Designing a helical minibinder for the flagellar export protein FliJ

The site on FliJ from Phyllobacterium brassicacearum poses a problem of mixed chemistry. It is long and mostly helical, with methionines and leucines lying among arginines and glutamates, so a binder has to cover greasy side chains while accommodating the charges beside them. All structures and binding outcomes described here are computational predictions, not measurements.

The target sequence is: MTGNVRTAYRSMIRLQKLARTRHEMELSRLNAQFAVMEEENGTLFKMQDEQFEGNASFVPVHIIIRRLDANKILQTQLSAHIAGETRDLLKVSRMLDILNNRLSAFERASLRTEEAMEIDEHVGHLLAKHAI

The starting binder, 93 residues forming two helices joined by a loop, is: SLKKKIKKLKRKKRKAQKKGRKILRQINKILDRAYDRFESGDNSRRARRQLRRDEARVDALNAAYYKVEKLIQLLSRRIRKNSKRLALIAAAA

Folding the sequences together gives this model.
Amino acid sequence: MTGNVRTAYRSMIRLQKLARTRHEMELSRLNAQFAVMEEENGTLFKMQDEQFEGNASFVPVHIIIRRLDANKILQTQLSAHIAGETRDLLKVSRMLDILNNRLSAFERASLRTEEAMEIDEHVGHLLAKHAI
Amino acid sequence: SLKKKIKKLKRKKRKAQKKGRKILRQINKILDRAYDRFESGDNSRRARRQLRRDEARVDALNAAYYKVEKLIQLLSRRIRKNSKRLALIAAAA
Repeated sequence: MTGNVRTAYRSMIRLQKLARTRHEMELSRLNAQFAVMEEENGTLFKMQDEQFEGNASFVPVHIIIRRLDANKILQTQLSAHIAGETRDLLKVSRMLDILNNRLSAFERASLRTEEAMEIDEHVGHLLAKHAI
Repeated sequence: SLKKKIKKLKRKKRKAQKKGRKILRQINKILDRAYDRFESGDNSRRARRQLRRDEARVDALNAAYYKVEKLIQLLSRRIRKNSKRLALIAAAA
């Protein structure tokens, strides 16, 4: 009986850990994508500065501006996605805390029951012994 | 042509994204059903076996999702590279 409940909790915790791992991996990928776009924006700003100096860049300024605008839109979408994954990760982490606390409480209650049964067995042994 | 290559890559990317969404829906369905059974208080041997099967299934689906995400990342990089080449050719004209 006790082992059956423990096994069910362990399985449910394992399932939630698998969900947590997916959210963590997605966040890692999204943050890396954001960093790459920050680097691209830095390069585009450099190219824009070169055009201002009048030295030939072979990329027209309107193309640079268009790409910076497009990157801003994509980074906004990326930030929203990161926020959503972070919220979902926190929900799973809270669920894991609840499940672990329930399992710990169950294990403490089971230990108290086992100790009570050991006392009852000892008392019963003493009573049987004392009867003769 | 470069435009045609980019269109083909975008189509492959859309296909991979659809597959990824399907995998996520399957994972979420399994998680929701497993949680509902767990909260109902069913601790039978059958219920425990189903939870272990659900673990294996979700683990396999996570692995499949990871492969699809790697493909999407690869296709995105290829689309960006070819789009830059196309823009440079257009600017040189």

Each mutant is made from the current lead, the best design up to that point, and compared with it. Substitutions are always in the binder.

1. Leu51→Ile and Glu55→Ser alter the second helix. Leu51 rests on the target's Ala8 and Ser11, while Glu55 hydrogen-bonds to that serine and lies against Arg14 and Leu15. The pair is disfavored by the calculation, which finds no reliable pose. A branch close to the backbone and a much shorter polar side chain may both fit this patch poorly, but their effects cannot be separated. The starting design remains the current lead.

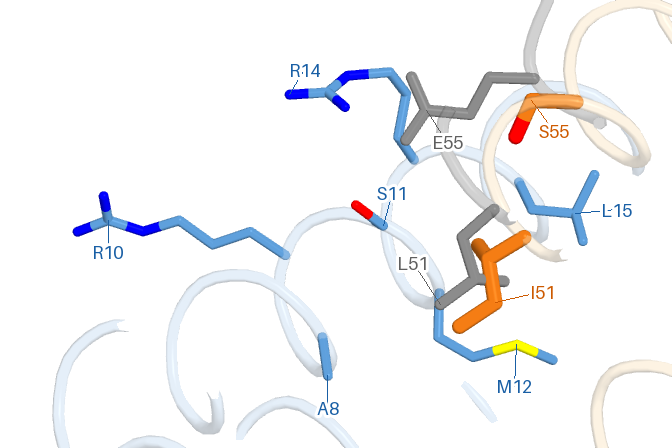
Leu51→Ile and Glu55→Ser near the target's Ala8, Ser11, Arg14 and Leu15, with old side chains gray, new ones orange and target residues blue. Dashes in these pictures mark polar contacts in a single prediction; the text goes by what most predictions agree on, which may be fewer bonds.

2. Arg52→Gln, Asp54→Pro and Asp59→Ala come next. Arg52 has no steady partner, Asp54 lies against the target's Leu15, and Asp59 grazes Leu18. The modelled interface deteriorates, and the mutant is dropped. The binder sits differently, with Gln52 brushing the target's Arg22 and neither Pro54 nor Ala59 holding a contact. Proline, which lacks the amide hydrogen a helix needs, is the natural suspect.

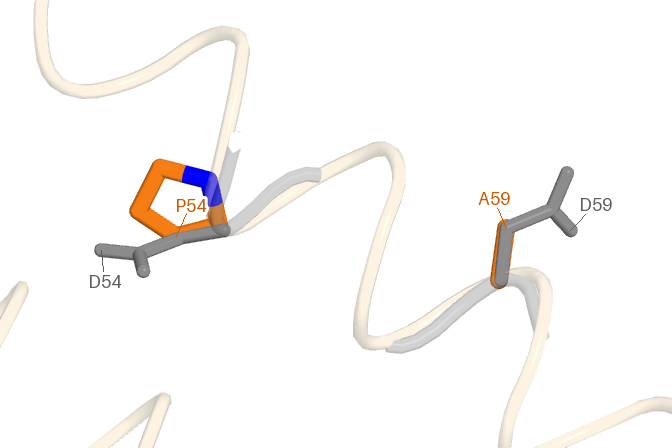
Asp54→Pro and Asp59→Ala, with the old binder laid onto the new pose and no target residue near enough to draw.

3. Tyr35→Trp changes a ring that lies on the target's Met12 and Met95, and Glu69→Leu replaces an acid that touches Arg29 but is also close to Glu26. This mutant is predicted to stabilize the complex greatly and becomes the current lead. Trp35 keeps both methionines and reaches the target's Leu99, while Leu69 only skims Glu26 and Arg29. Fuller coverage of a nonpolar patch and relief of charge repulsion could each contribute, outweighing the lost contacts of the binder's Arg48 with Asn4 and Asp54 with Leu15.

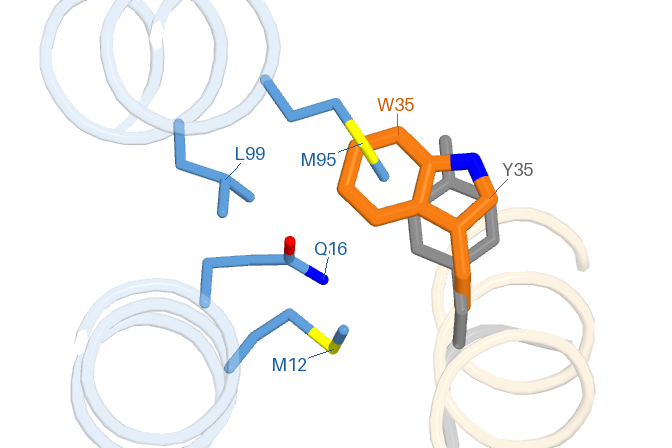
Tyr35→Trp among the target's Met12, Gln16, Met95 and Leu99.

4. Ile27→Trp enlarges a residue at the edge of the target's Arg22, and Trp35→Ser shrinks the one covering Met12, Met95 and Leu99. The calculation disfavors the combination, so the current lead stands. Trp27 packs against the target's Leu18 and Arg22, but Ser35 merely grazes Met12 and Gln16, and the binder's Tyr65 leaves Arg22. The new ring apparently cannot make up for uncovering the methionine patch.

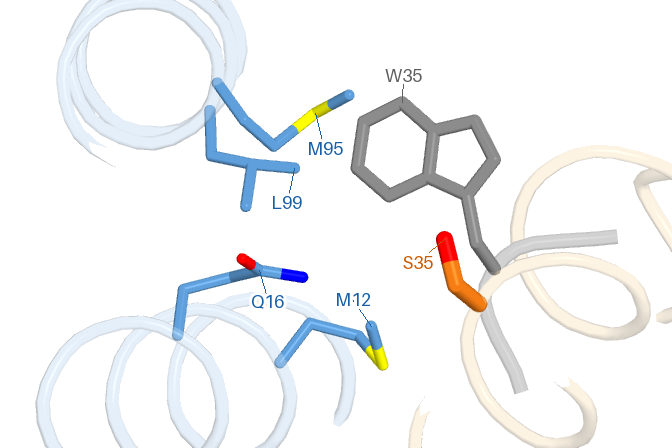
Trp35→Ser with the target's Met12, Gln16, Met95 and Leu99.

5. Arg37→Ile, Arg77→Lys and Leu88→Ile involve residues with no steady hold on the target. Predicted stability is essentially unchanged, and none is kept. The replacements find no partners either, which probably explains the indifference. Small gains elsewhere, including a hydrogen bond from the binder's Asn62 to the backbone of the target's Leu18, bring no net benefit.

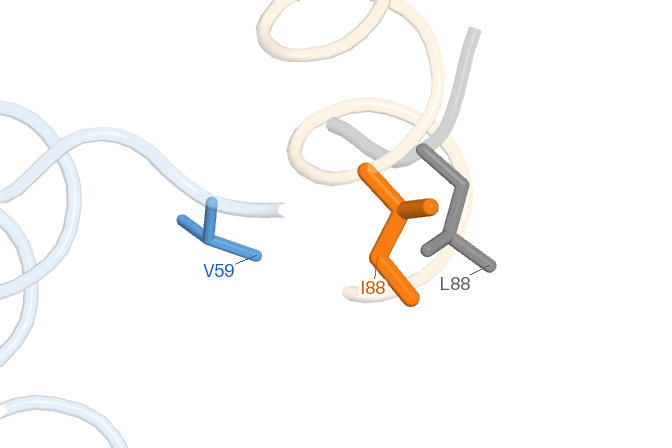
Leu88→Ile near the target's Val59.

6. Asn28→Gln, Asp59→Gln and Tyr66→Trp are combined. In the current lead, Asn28 brushes the target's Arg22, Asp59 forms a salt bridge with Arg14, and Tyr66 rests on Met25. The modelled interface deteriorates sharply, and the mutant is discarded. The pose shifts, so that Gln28 hydrogen-bonds to the target's Ser11 and Arg14, Gln59 grazes Met12, and Trp66 lands on Val5 and Tyr9, far along the helix from Met25. This displacement probably costs more than the new bonds return, though which substitution drives it is unclear.

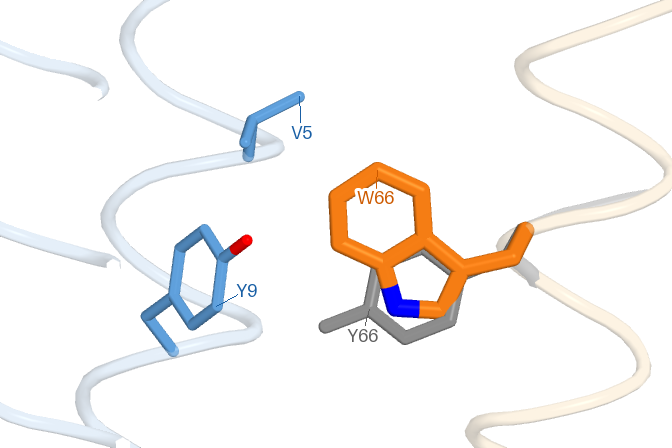
Tyr66→Trp with the target's Val5 and Tyr9, the old binder laid onto the new pose.

7. Asn43→Gly changes a loop residue that lightly touches the target's Asn4, Val5 and Ala8, while Leu51→Ile revisits the contact with Ala8 and Ser11. Together they are predicted to destabilize the complex and are not retained. Gly43 only brushes Asn4, and Ile51 keeps Ser11 but loses Ala8. The binder's Arg48 gains contacts nearby, but its Glu55 and Tyr65 lose packing. A looser loop or the altered shape at position 51 could be responsible.

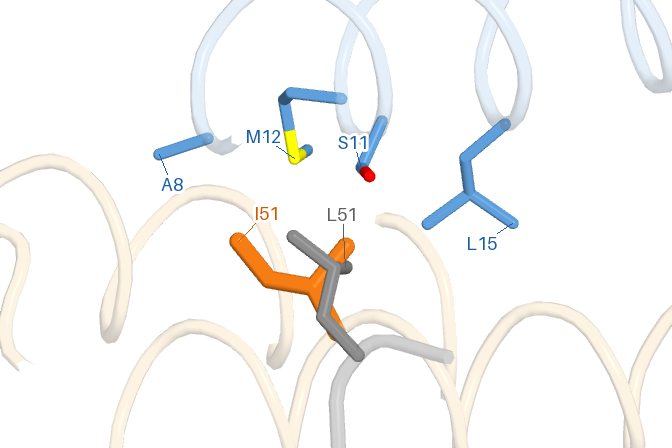
Leu51→Ile beside the target's Ala8, Ser11, Met12 and Leu15.

8. Asp32→Ala and Val68→Ala trim residues without steady partners, and Gln73→Lys replaces one lying against the target's Arg29. The calculation shows no real preference, leaving the current lead in place. None of the new residues makes a lasting contact. Lysine might be expected to avoid an arginine, and the glutamine's contact seems to have been worth little.

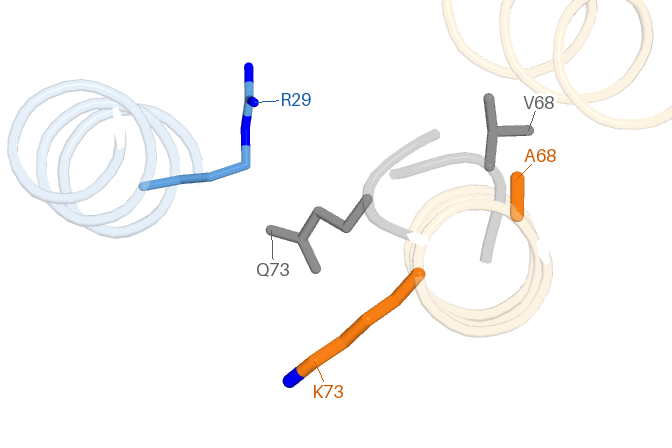
Gln73→Lys and Val68→Ala with the target's Arg29.

9. Ala34→Ser, Gln73→Ile and Ala87→Met span both helices. Ala34 sits on the target's Met12, Gln73 on Arg29, and Ala87 has no regular contact. The modelled interface improves, making this the current lead. Ser34 only skims Met12 and Leu15, Ile73 packs against Arg29, and Met87 reaches the target's Ile63. In addition, the binder's Tyr65 hydrogen-bonds to Glu26, its Arg80 meets Val36, and its Ala91 meets Phe58. The gain plausibly comes from engaging the far end of the second helix, although no substitution can be credited alone.

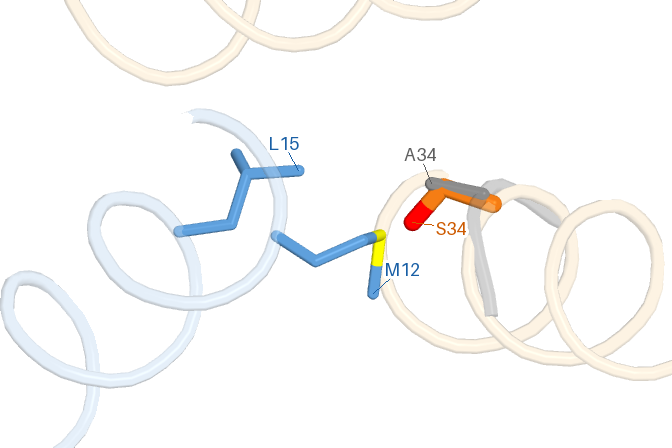
Ala34→Ser next to the target's Met12 and Leu15.

10. Leu31→Glu, Ser34→Arg and Trp35→Tyr fall close together on the first helix. Leu31 covers the target's Leu15, Ser34 grazes Met12 and Leu15, and Trp35 lies on Met12, Met95 and Leu99. The mutant is strongly disfavored by the calculation and is set aside. No dependable pose emerges. Since tyrosine occupied this site in the starting design, the likelier cause is placing charges against a nonpolar surface.

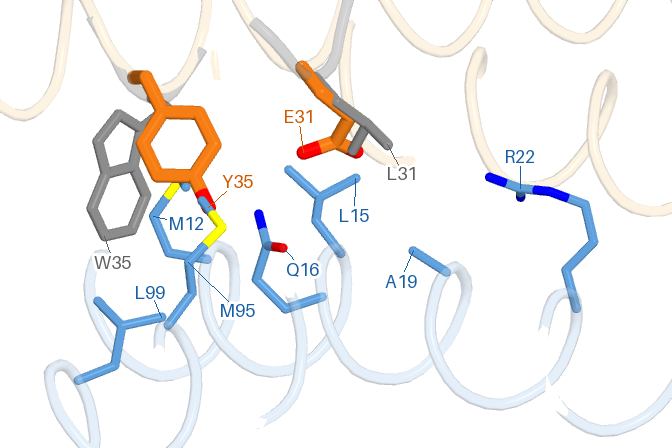
Trp35→Tyr and Leu31→Glu laid onto the earlier design's pose, with the target's Met12, Leu15, Ala19, Met95 and Leu99.

11. Leu24→Ala, Asn43→Val and Arg80→Ser are made together. Leu24 rests on the target's Arg22, Asn43 now has no steady partner, and Arg80 lies on Val36. The set is predicted to stabilize the complex, and it is carried forward as the current lead. Ala24 hardly reaches Arg22, but Val43 packs on the target's Asn4 and Val5, and Ser80 hydrogen-bonds to Glu40. The binder's Leu31 adds Ala19, and its Arg48 regains a hydrogen bond to Asn4. Better seating at both ends of the site may outweigh the loss of the Asp59 salt bridge to the target's Arg14 and the Asn62 hydrogen bond to its Arg22.

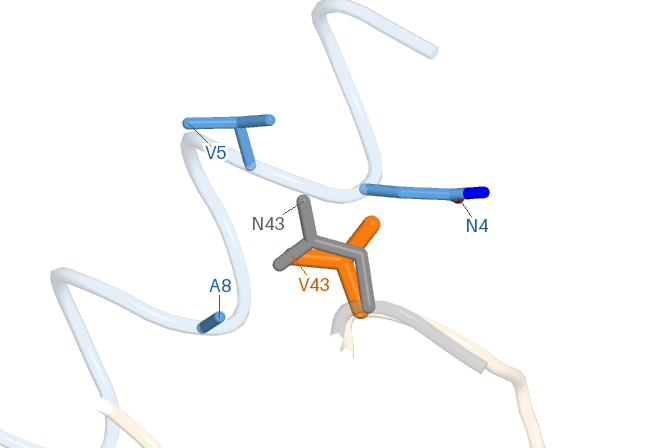
Asn43→Val with the target's Asn4, Val5 and Ala8, the old binder laid onto the new pose.

12. Tyr65→Phe, Ser76→Thr and Ser83→Thr are conservative substitutions. Tyr65 packs on the target's Arg22 and hydrogen-bonds to it and to Glu26, Ser76 hydrogen-bonds to Gln33, and Ser83 brushes Arg67. The modelled interface is about as good as before, and the current lead stays. Phe65 packs against Arg22 and Glu26, Thr76 keeps its bond and adds packing on Gln33 and Val36, and Thr83 still just touches Arg67. The tyrosine hydroxyl seems dispensable, perhaps because the binder's Asn28 now bonds to Arg22.

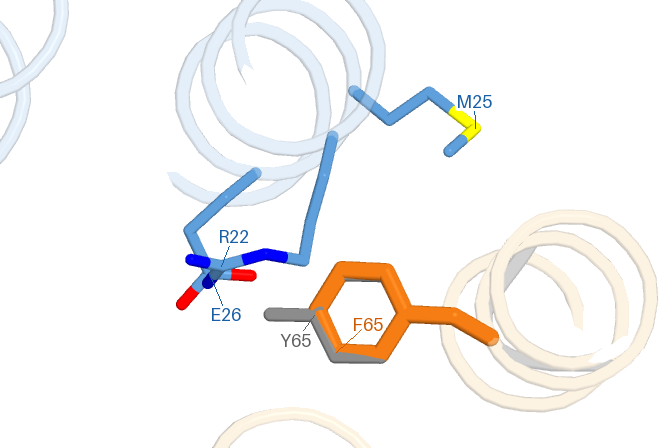
Tyr65→Phe against the target's Arg22, Met25 and Glu26.

13. Gly20→Arg, at a position without steady contact, joins Tyr65→Phe and Ser76→Thr, whose original hydroxyls bond to the target's Arg22, Glu26 and Gln33. The calculation finds little to choose between this mutant and the current lead, which is retained. Arg20 forms a salt bridge with the target's Glu26 but also approaches Arg29, so attraction and repulsion may cancel. Phe65 packs as in the previous mutant, while Thr76 touches Gln33 and Val36 without a hydrogen bond.

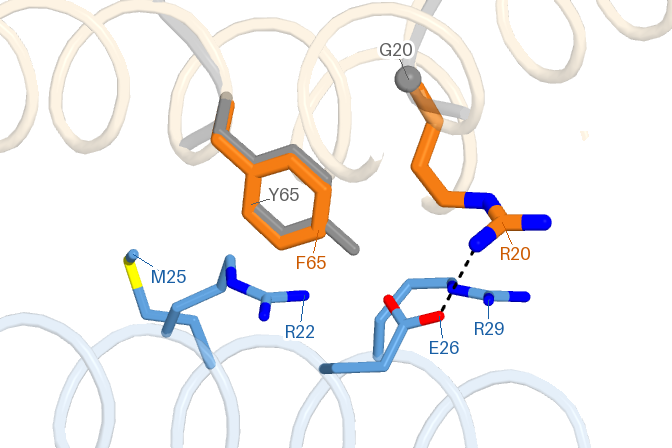
Gly20→Arg and Tyr65→Phe with the target's Arg22, Met25, Glu26 and Arg29.

14. Leu51→Ile is paired with Leu69→Phe. Leu51 lies on the target's Ala8 and Ser11, and Leu69 now packs on Met25 and Arg29. The modelled interface deteriorates, and neither substitution is kept. Ile51 trades Ala8 for Met12, Phe69 gives up Met25 as the binder's Tyr65 picks it up, and the binder's Ile27, Asp54 and Asp59 lose packing. Isoleucine at 51 has been disfavored in each combination, suggesting that leucine's shape suits the spot, though it is never tested alone.

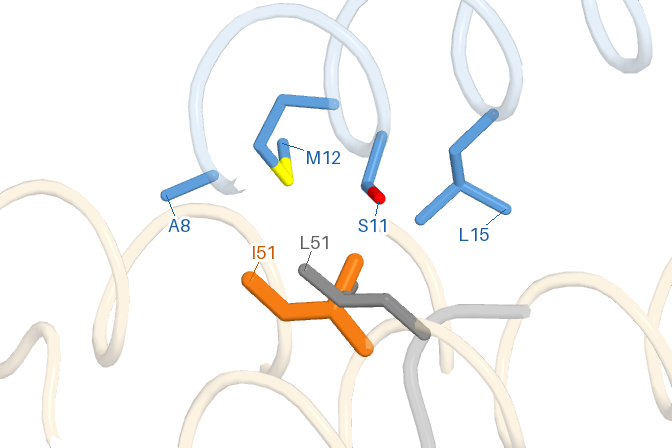
Leu51→Ile with the target's Ala8, Ser11, Met12 and Leu15.

15. Phe38→Ser, Val58→Arg and Leu88→Phe all replace nonpolar contacts. Phe38 sits among the target's Ala8, Tyr9, Met12 and Leu99, Val58 covers Leu15 and Leu18, and Leu88 touches Met47. This mutant is predicted to destabilize the complex severely and goes no further. The calculation cannot place the binder with confidence. Emptying the phenylalanine's niche and pushing a charge against leucines are both plausible causes, and the effect of Phe88 cannot be read.

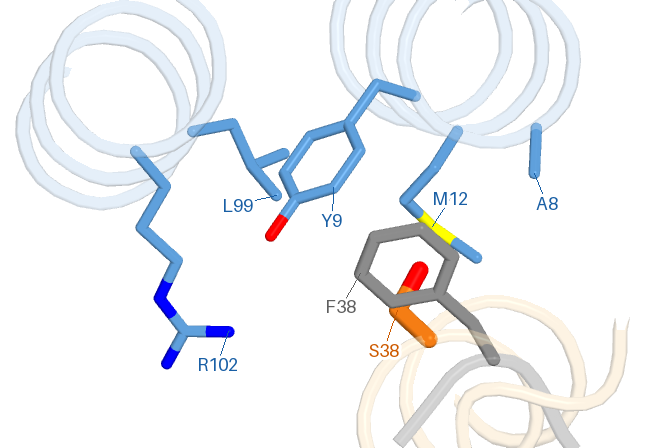
Phe38→Ser laid onto the earlier design's pose, with the target's Ala8, Tyr9, Met12, Leu99 and Arg102.

16. Arg48→Glu, Asp59→Glu and Tyr66→Trp alter the second helix. Arg48 hydrogen-bonds to the target's Asn4 and packs on it and Thr7, Asp59 touches Leu18, and Tyr66 lies on Met25. The predicted effect is negligible, so the current lead is unchanged. Glu48 keeps only Thr7, while the backbone of the binder's Val43 takes up a hydrogen bond to Asn4, possibly compensating. Glu59 and Trp66 keep their predecessors' partners, so tryptophan at 66 need not cause the displacement seen in mutant 6.

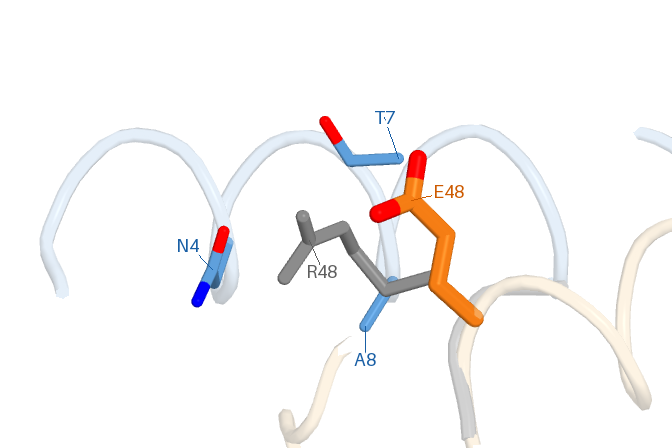
Arg48→Glu near the target's Asn4, Thr7 and Ala8.

The best design overall is mutant 11, which carries Leu24→Ala, Ala34→Ser, Tyr35→Trp, Asn43→Val, Glu69→Leu, Gln73→Ile, Arg80→Ser and Ala87→Met. The calculation favors it over the starting design by a wide margin, and its interface is modelled with confidence.

Its sequence is: SLKKKIKKLKRKKRKAQKKGRKIARQINKILDRSWDRFESGDVSRRARRQLRRDEARVDALNAAYYKVLKLIILLSRRISKNSKRLMLIAAAA

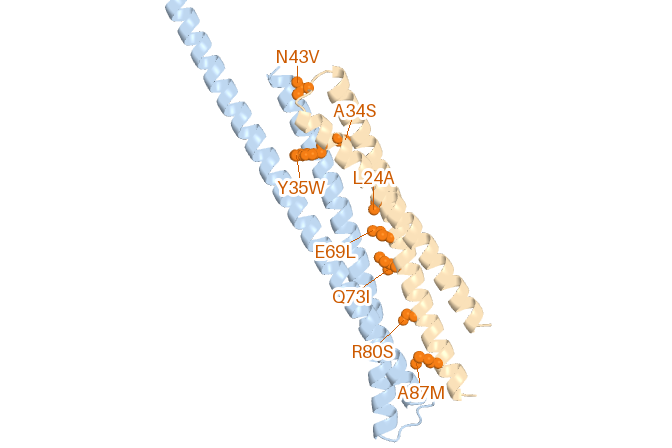
The whole final complex, with the target pale blue, the binder pale orange and side chains that differ from the start as orange spheres.

The predictions favor a binder built around nonpolar packing. Large aromatics at binder positions 35 and 38 cover the target's Ala8, Tyr9, Met12, Met95 and Leu99, while the aliphatic Leu31, Leu51 and Val58 cover its Ala8, Ser11, Leu15, Leu18 and Ala19. At the margins, the binder's Glu39 pairs with the target's Arg102, and its Glu55 with Arg14 and Ser11.

Farther along, the predictions favor aliphatic residues at binder positions 69 and 73 against the target's Arg29, and accept either of the rings tried at 65 and at 66, near Arg22 and Met25. Small hydroxyl side chains at 76 and 80 suit the target's Gln33 and Glu40. The binder's Val43 covers Asn4 and Val5 at one end, and its Met87, Leu88 and Ala91 cover Leu44, Met47, Phe58, Val59 and Ile63 at the other.

Since substitutions are always made in groups, the cautions are inferences too. The calculations argue against serine in place of the aromatics at 35 or 38, charges at 31, 34 or 58, isoleucine at 51, proline within the second helix, and an acid at 69 beside the target's Glu26.